Mutating a minibinder against NADPH-dependent 7-cyano-7-deazaguanine reductase

The target is bacterial NADPH-dependent 7-cyano-7-deazaguanine reductase.

Target sequence: METIENKFRERDYTVTMRFPEFTCLCPMTSQPDFAEIIIEYIPDELLVELKSLKLYLNGYRDRGIFHEEAVNSIMRDFVAAVQPKQAVVTGHFNVRGGIYTTVTVRHP

Starting binder sequence: DAWRREQLRQYREQREHAATPDLRRLFGILYRIVERRPDESEEEVRAAIFRAHSEYAEAYAQADDEADERERLSAVLREVEQLAQ

In silico complex, binder last:
């Protein structure tokens, strides 16, 4: 993930980003999983560069990964790159086996 | 054939709630892959689903902007439609 300078550090503000075409694979069957990923953060020094975020998220398309692991991995990598004051990553996964799964991870 | 009925129900539901027109069309293709292959094994149907998804996801990932995205997704959807024939 790439970053750019936050030039508006005089006040806290929230940036909300929605990525509705997130996809990855079931680790057991390689069947596709689909989700909307929502990243909400209060920037400190850095803003995430949106094209690089899309590239990063699209990198999950061929990974066998559980829903919970995917959202936690996204949070870990987002925090490492962006170092926000606060962040929330939410994954709304499409139905699988009759179950809709939402995973929410908060930082700190 | 419980697996097949569950997949049909799942893709129909995903299509109804699709976030974009392109995803709606993809889920329709995935539904038809399951529906139109009654004599194939679960493994064979899963392979076709995997191919359709992989082609779509790759096209989406390669797109540079919204116009390029629309062109690439339109083309790949026409191509993977063949898996549902």
């Amino acid at each position: 993930m790439e970053t750019i300078e936050n030039k508006f550090r005089e006040r806290d503000y929230t940036v909300t980003m929605r990525f509705p075409e997130f996809t990855c694979l079931c680790p057991m069957t390689s069947q596709p999983d689909f989700a909307e990923i929502i990243i909400e953060y209060i920037p400190d020094e850095l803003l995430v560069e949106l094209k690089s975020l899309k590239l990063y998220l699209n990198g999950y398309r061929d990974r066998g990964i559980f829903h919970e692991e995917a959202v936690n991995s996204i949070m870990r990598d987002f925090v490492a790159a962006v170092q926000p004051k606060q962040a929330v990553v939410t994954g709304h996964f499409n139905v699988r086996g009759g179950i809709y799964t939402t995973v929410t991870v908060r930082h700190p | 054939d419980a697996w097949r009925r569950e997949q049909l129900r799942q893709y129909r539901e995903q299509r109804e709630h699709a976030a974009t027109p392109d995803l709606r069309r993809l889920f329709g293709i995935l539904y038809r892959i399951v529906e139109r292959r009654p004599d194939e094994s679960e493994e064979e149907v899963r392979a076709a689903i995997f191919r359709a998804h992989s082609e779509y996801a790759e096209a989406y990932a390669q797109a540079d902007d919204e116009a390029d995205e629309r062109e690439r997704l339109s083309a790949v959807l026409r191509e993977v439609e063949q898996l549902a024939q």

All structures and outcomes described here are computed predictions that no experiment has verified.

Is the H53W, Y60H design predicted to bind the target less well than the starting binder?

Result: Yes, far less well. In the starting binder, His53 hydrogen-bonds to target Thr23 and rests against Pro32 and Phe34, while Tyr60 lies against target Phe19, Glu21, Lys54 and Asn58. The variant cannot be placed reliably, so its contacts are unknown. Tryptophan may be too bulky here, but either mutation could be responsible.

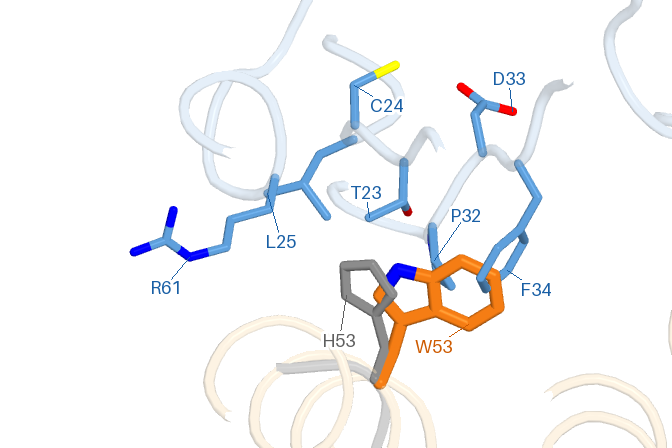
H53W laid onto the starting pose near target Thr23, Pro32 and Phe34, with the old side chain gray, the new one orange and target residues blue. These views use one predicted model apiece and draw its polar contacts as dashes; the text goes by what most predictions agree on, which may be fewer bonds.

How would you summarise the predicted effect of L23F, L26I and E69R on the starting binder?

Result: Greatly reduced binding. Both original leucines touch target Phe34, and binder Glu69 forms a salt bridge with target Lys54. No dependable binding arrangement emerges for the variant. Reshaping the leucines may spoil their hydrophobic fit, and arginine could repel the lysine.

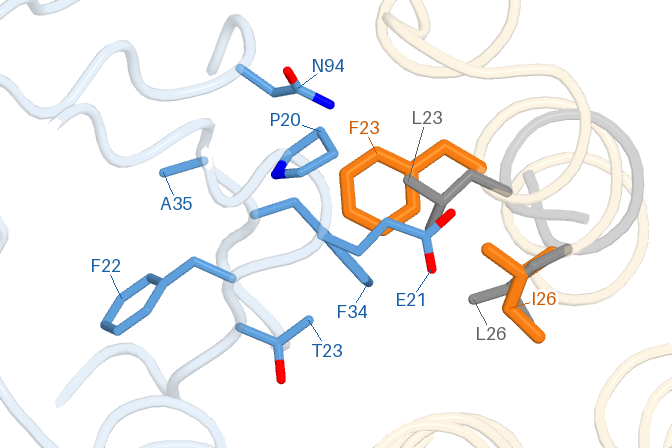
L23F and L26I near target Glu21 and Phe34.

What happens to predicted binding if we go with H53W and Y60V?

Result: It gets much weaker. Again the binder finds no convincing position, leaving no clear replacement for its histidine on target Thr23 or its tyrosine on target Phe19. The recurring tryptophan is a suspect, though valine also removes a broad aromatic surface.

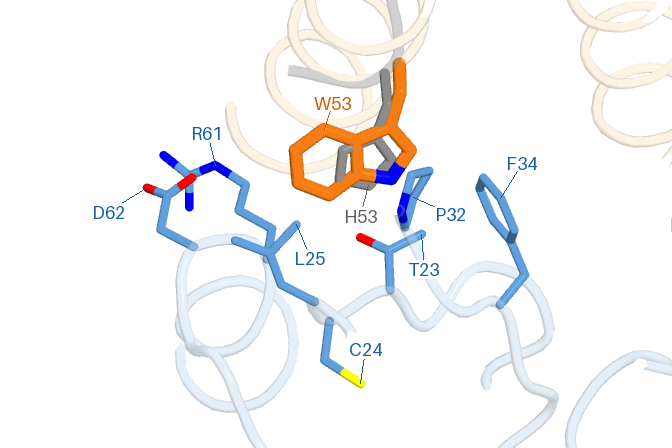
H53W beside target Thr23, Pro32 and Phe34.

What consequence do E13F and F50G have for modelled binding?

Result: Essentially none, and the starting binder remains the best design so far. Binder Glu13 touches target Val95 and hydrogen-bonds to Tyr100, whereas phenylalanine only leans on Tyr100. Glycine gives up binder Phe50's contact with target Leu25. Binder Glu69 also no longer sits close to the like-charged target Glu21. The lost contacts may be dispensable, or gains and losses may cancel.

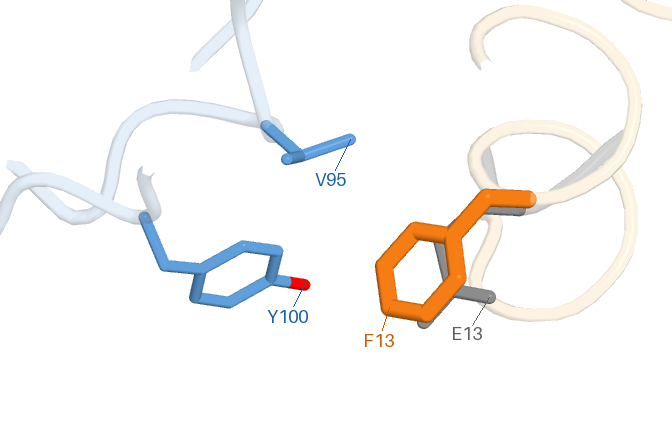
E13F with target Val95 and Tyr100.

Is the target expected to be bound less tightly after E13D, R46K and F50W?

Result: Yes, less tightly. The binder's shorter Asp13 only grazes target Val95 and Tyr100, without the hydrogen bond. Binder Arg46 touches target Thr29 and Gln31 and bonds to the latter through its backbone, while lysine merely rests against Gln31. Tryptophan keeps the contact with target Leu25. Binder Gln10 also loses its bond to target Gly97, so poorer hydrogen bonding may explain the decline.

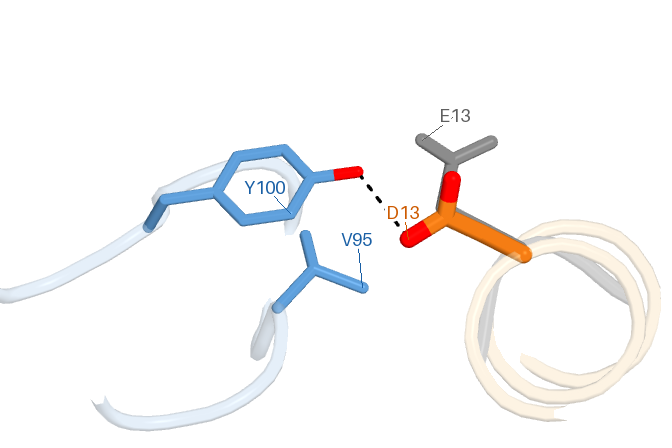
E13D with target Val95 and Tyr100.

Is the F50R, V76A, V80T design predicted to improve on the best design so far?

Result: Yes, it is an improvement, and all three mutations carry forward. Binder position 50 trades contact with target Leu25 for Ser30, a polar neighbour that may suit arginine. Positions 76 and 80, in the binder's fourth helix, have no lasting target contact before or after, but could act indirectly. The close approach of binder Glu69 to target Glu21 disappears, although that also happens with E13F and F50G without a gain.

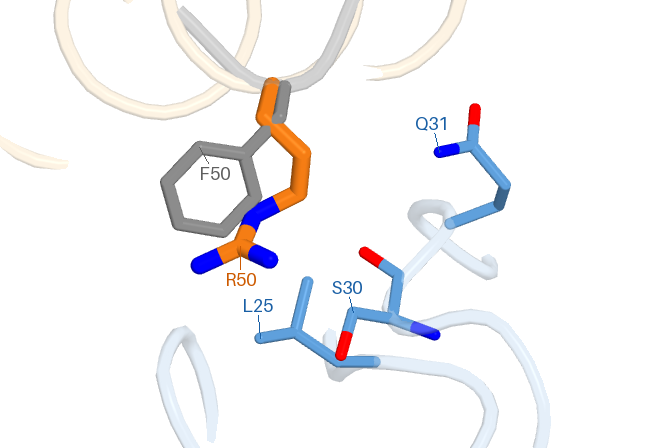
F50R beside target Leu25, Ser30 and Gln31.

Is the Q10V, F27L, H53W design predicted to bind less well than this new best design?

Result: Yes, far less well. Valine's side chain cannot reproduce binder Gln10's hydrogen bond to the backbone of target Gly97, and leucine removes the ring that binder Phe27 sets against target Phe34. Like the other H53W designs, this one has no trustworthy placement. That suggests limited room beside target Thr23, although H53W is never tested alone.

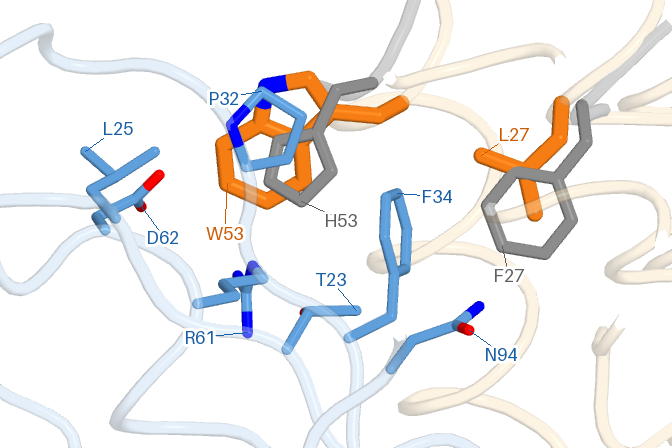
H53W and F27L near target Thr23, Pro32 and Phe34.

How would you summarise the predicted effect of R46W, R50Y and D64R?

Result: Sharply reduced binding. Binder Trp46 still touches target Gln31 but lacks arginine's backbone hydrogen bond to it and the contact with Thr29. Binder position 50 shifts from target Ser30 back to Leu25, and position 64 loses a faint contact with target Lys51. Bulky rings may be a poor match for the polar target stretch from Thr29 to Gln31.

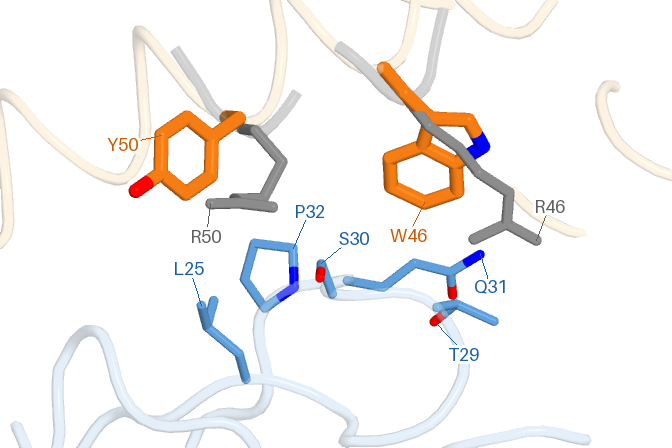
R46W and R50Y with target Leu25, Thr29, Ser30 and Gln31.

What happens to modelled binding if we go with E6D, A19G and Y60V?

Result: It gets weaker. Binder Asp6, one carbon shorter than glutamate, loses the hydrogen bond to the backbone of target Gly98. Glycine removes a marginal contact with target Pro20. Binder Val60 only brushes target Glu21, Lys54 and Asn58 and misses Phe19, suggesting that it is too small to cover the surface tyrosine occupies.

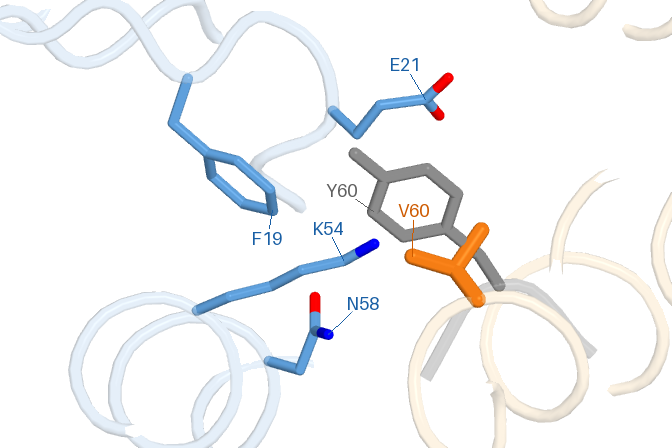
Y60V among target Phe19, Glu21, Lys54 and Asn58.

What consequence do Q7R, Y56E and E69H have for predicted binding?

Result: It becomes much weaker. Beforehand, binder Gln7 has no stable target contact, Tyr56 hydrogen-bonds to target Glu21, and binder Glu69 pairs with target Lys54. The variant's position is too uncertain to assign contacts. Plausibly, Y56E sets one negative charge against another while E69H removes the salt bridge.

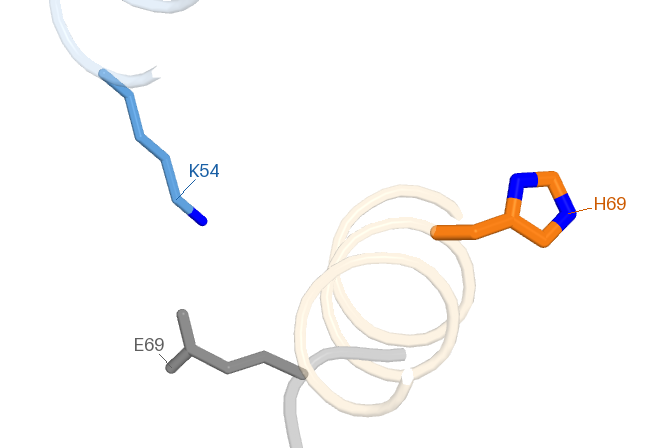
E69H laid onto the earlier design's pose beside target Lys54.

Is the target expected to be bound less tightly after E13Y, L23R and Y60F?

Result: Yes, less tightly. Binder Arg23 keeps leucine's contacts and adds a salt bridge to target Glu21, and binder Phe60 keeps tyrosine's neighbours. However, binder Tyr13 hardly reaches target Tyr100, and hydrogen bonds vanish there, between binder Gln10 and target Gly97, and between binder Tyr56 and target Glu21. These losses appear to outweigh the new charge pair.

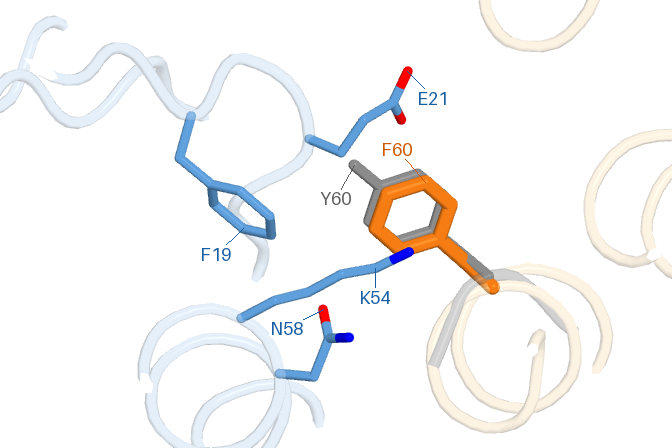
Y60F among target Phe19, Glu21, Lys54 and Asn58.

Is the R46T, S54R design predicted to improve on the best design so far?

Result: Yes, it is an improvement, and both mutations carry forward. Binder Thr46 hydrogen-bonds to target Gln31, replacing arginine's backbone bond and its packing against Thr29 and Gln31. Binder position 54 has no persistent target contact as either serine or arginine. Elsewhere, binder Leu30 gains packing against target Phe34 and binder His53 against target Thr23, while binder Glu13 and Thr20 lose theirs. A compact threonine may let the binder settle differently, though either mutation could supply the gain.

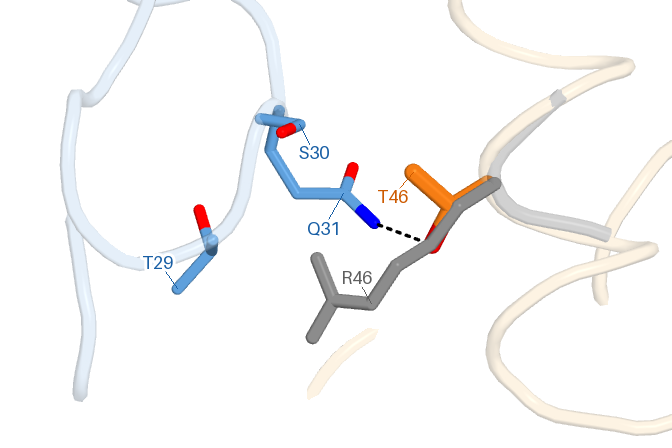
R46T beside target Thr29, Ser30 and Gln31.

Is the Y11M, E58R, A61I design predicted to bind less well than this new best design?

Result: Yes, far less well. Methionine loses binder Tyr11's hydrogen bond to target Gln31, and reversing the charge of binder Glu58 breaks its salt bridge with target Arg61. Binder Ala61 fits against target Asn58 and Arg61, whereas the larger isoleucine meets Leu55 and Asn58. Binder Tyr60 also leaves target Asn58, so crowding may add to the loss of polar partners.

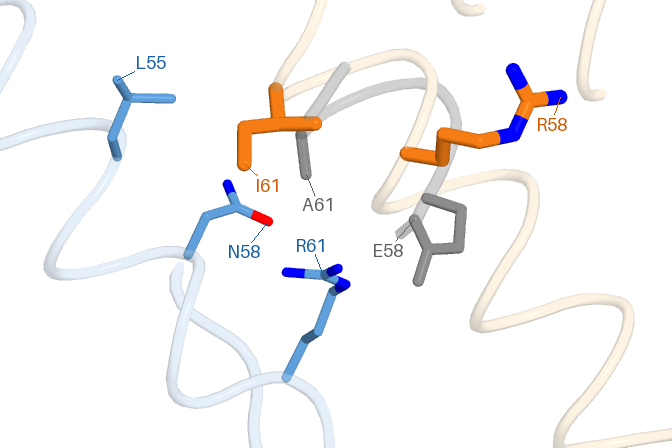
A61I and E58R with target Leu55, Asn58 and Arg61.

How would you summarise the predicted effect of Q7T, L23N and A61E?

Result: Greatly reduced binding. Binder Thr7 hydrogen-bonds to target Gln31, which glutamine only skims. Binder Asn23 replaces leucine's packing against target Glu21 with a hydrogen bond and stays on Phe34. Binder Glu61 reaches target Leu55 and forms a salt bridge with Arg61. Meanwhile, binder Gln10 abandons target Val95 and Gly97 for Gln31, and binder Glu13 loses its bond to target Tyr100. The new polar contacts may not repay this rearrangement and the cost of shedding water.

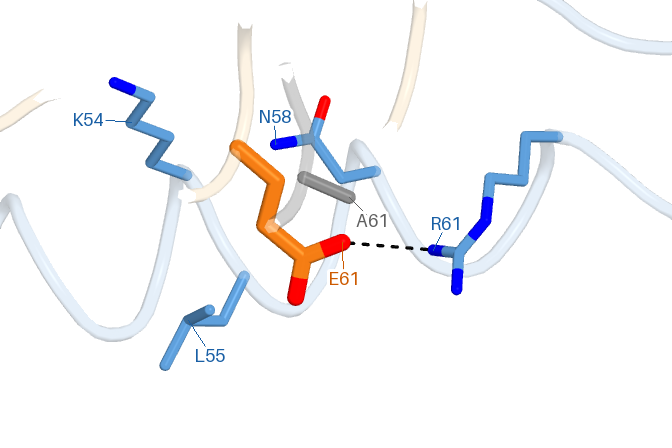
A61E with target Leu55, Asn58 and Arg61.

What happens to predicted binding if we go with Q7A and A19G?

Result: It gets much weaker. The mutated residues lose only glancing contacts with target Gln31 and Pro20, which hardly explains so large a drop. Elsewhere, binder Gln10 and Leu30 come away from target Val95 and Phe34 respectively, and binder Thr46 loses its bond to target Gln31. Glycine may loosen the binder's loop and shift its helices.

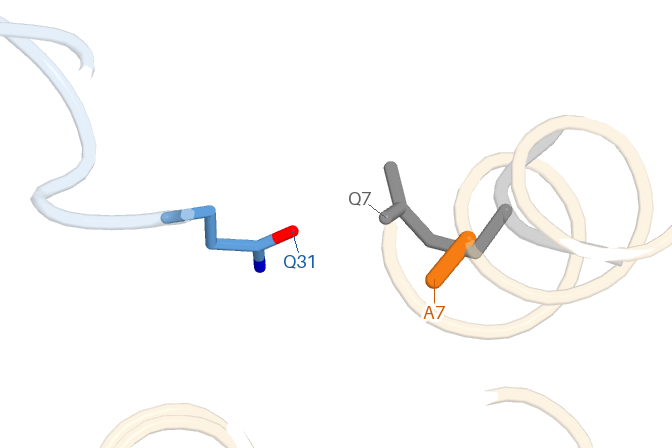
Q7A beside target Gln31.

What consequence do H53N and A61E have for modelled binding?

Result: It becomes far weaker. Binder Asn53 preserves histidine's hydrogen bond to target Thr23 and its contacts with Pro32 and Phe34, but not the packing against Thr23. Binder Glu61 again reaches target Leu55 and pairs with Arg61, and binder Arg54 pairs with target Asp62. Yet binder Leu23 and Leu26 both leave target Phe34, suggesting that salt bridges are a poor substitute for this hydrophobic cover.

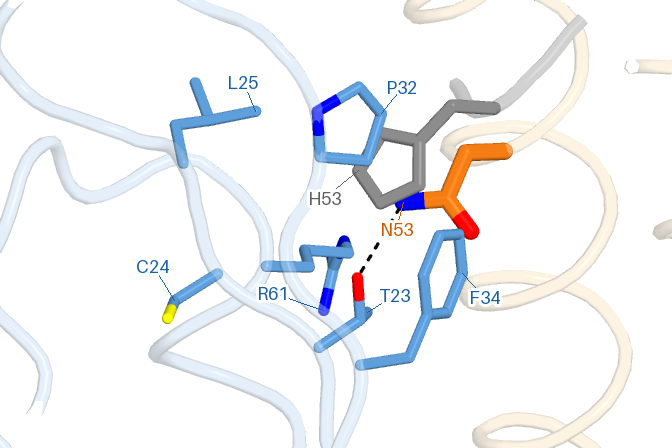
H53N beside target Thr23, Pro32 and Phe34.

Is the target expected to be bound less tightly after E6Y, Y56R and Y60E?

Result: Yes, much less tightly. Binder position 6 moves its hydrogen bond from the backbone of target Gly98 to that of Gly97, and binder Arg56 turns a hydrogen bond with target Glu21 into a salt bridge. Binder Glu60, however, loses tyrosine's broad packing and brings a negative charge near target Glu21, a likely penalty. Binder Asp22 also approaches that glutamate, and binder Glu58 loses its salt bridge with target Arg61.

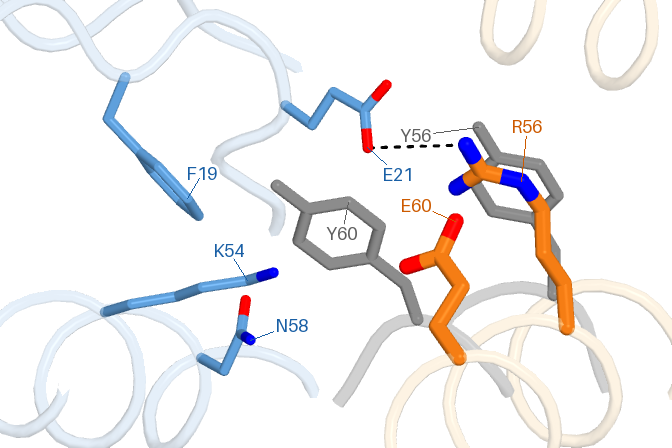
Y60E and Y56R with target Phe19, Glu21, Lys54 and Asn58.

The best design overall carries R46T, F50R, S54R, V76A and V80T. It is predicted to bind far better than the starting binder, and its interface is modelled with confidence.

Final binder sequence: DAWRREQLRQYREQREHAATPDLRRLFGILYRIVERRPDESEEEVTAAIRRAHREYAEAYAQADDEADERERLSAALRETEQLAQ

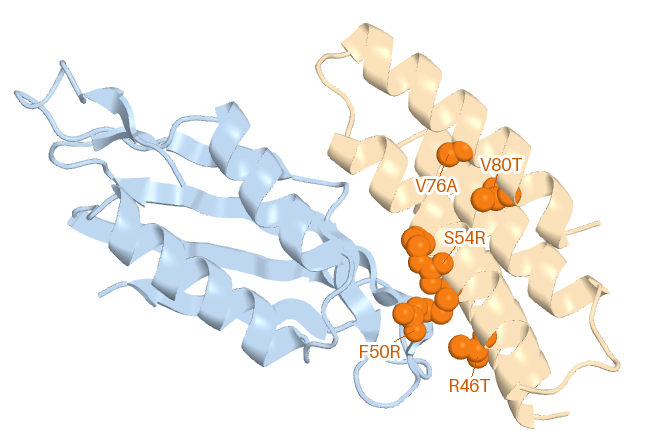
The whole final complex, with the target pale blue, the binder pale orange and the side chains that differ from the start as orange spheres.

The predictions favor a binder that surrounds target Phe34 with hydrophobic Leu23, Leu26, Phe27 and Leu30, with binder Ile49 on target Pro32 and binder His53 bonded to target Thr23. They favor binder Tyr56 as a hydrogen-bond donor to target Glu21, a broad aromatic side chain at binder position 60, and a small one at 61. The binder's acidic Glu58 and Glu69 complement target Arg61 and Lys54, while its polar Glu6, Gln10 and Gln14 bond to the target backbone between Val95 and Gly98. Near target Ser30 and Gln31, the favored binder residues are a compact, polar Thr46 and a long, polar Arg50, though each arrives alongside other mutations.

The predictions disfavor designs with tryptophan or asparagine at binder position 53, a small or acidic residue at 60, a larger residue at 61, glycine at 19, or added negative charge beside target Glu21. Because the mutations come in groups, these remain inferences. Overall, the predictions favor preserving the existing packing and hydrogen bonds over adding salt bridges at their expense.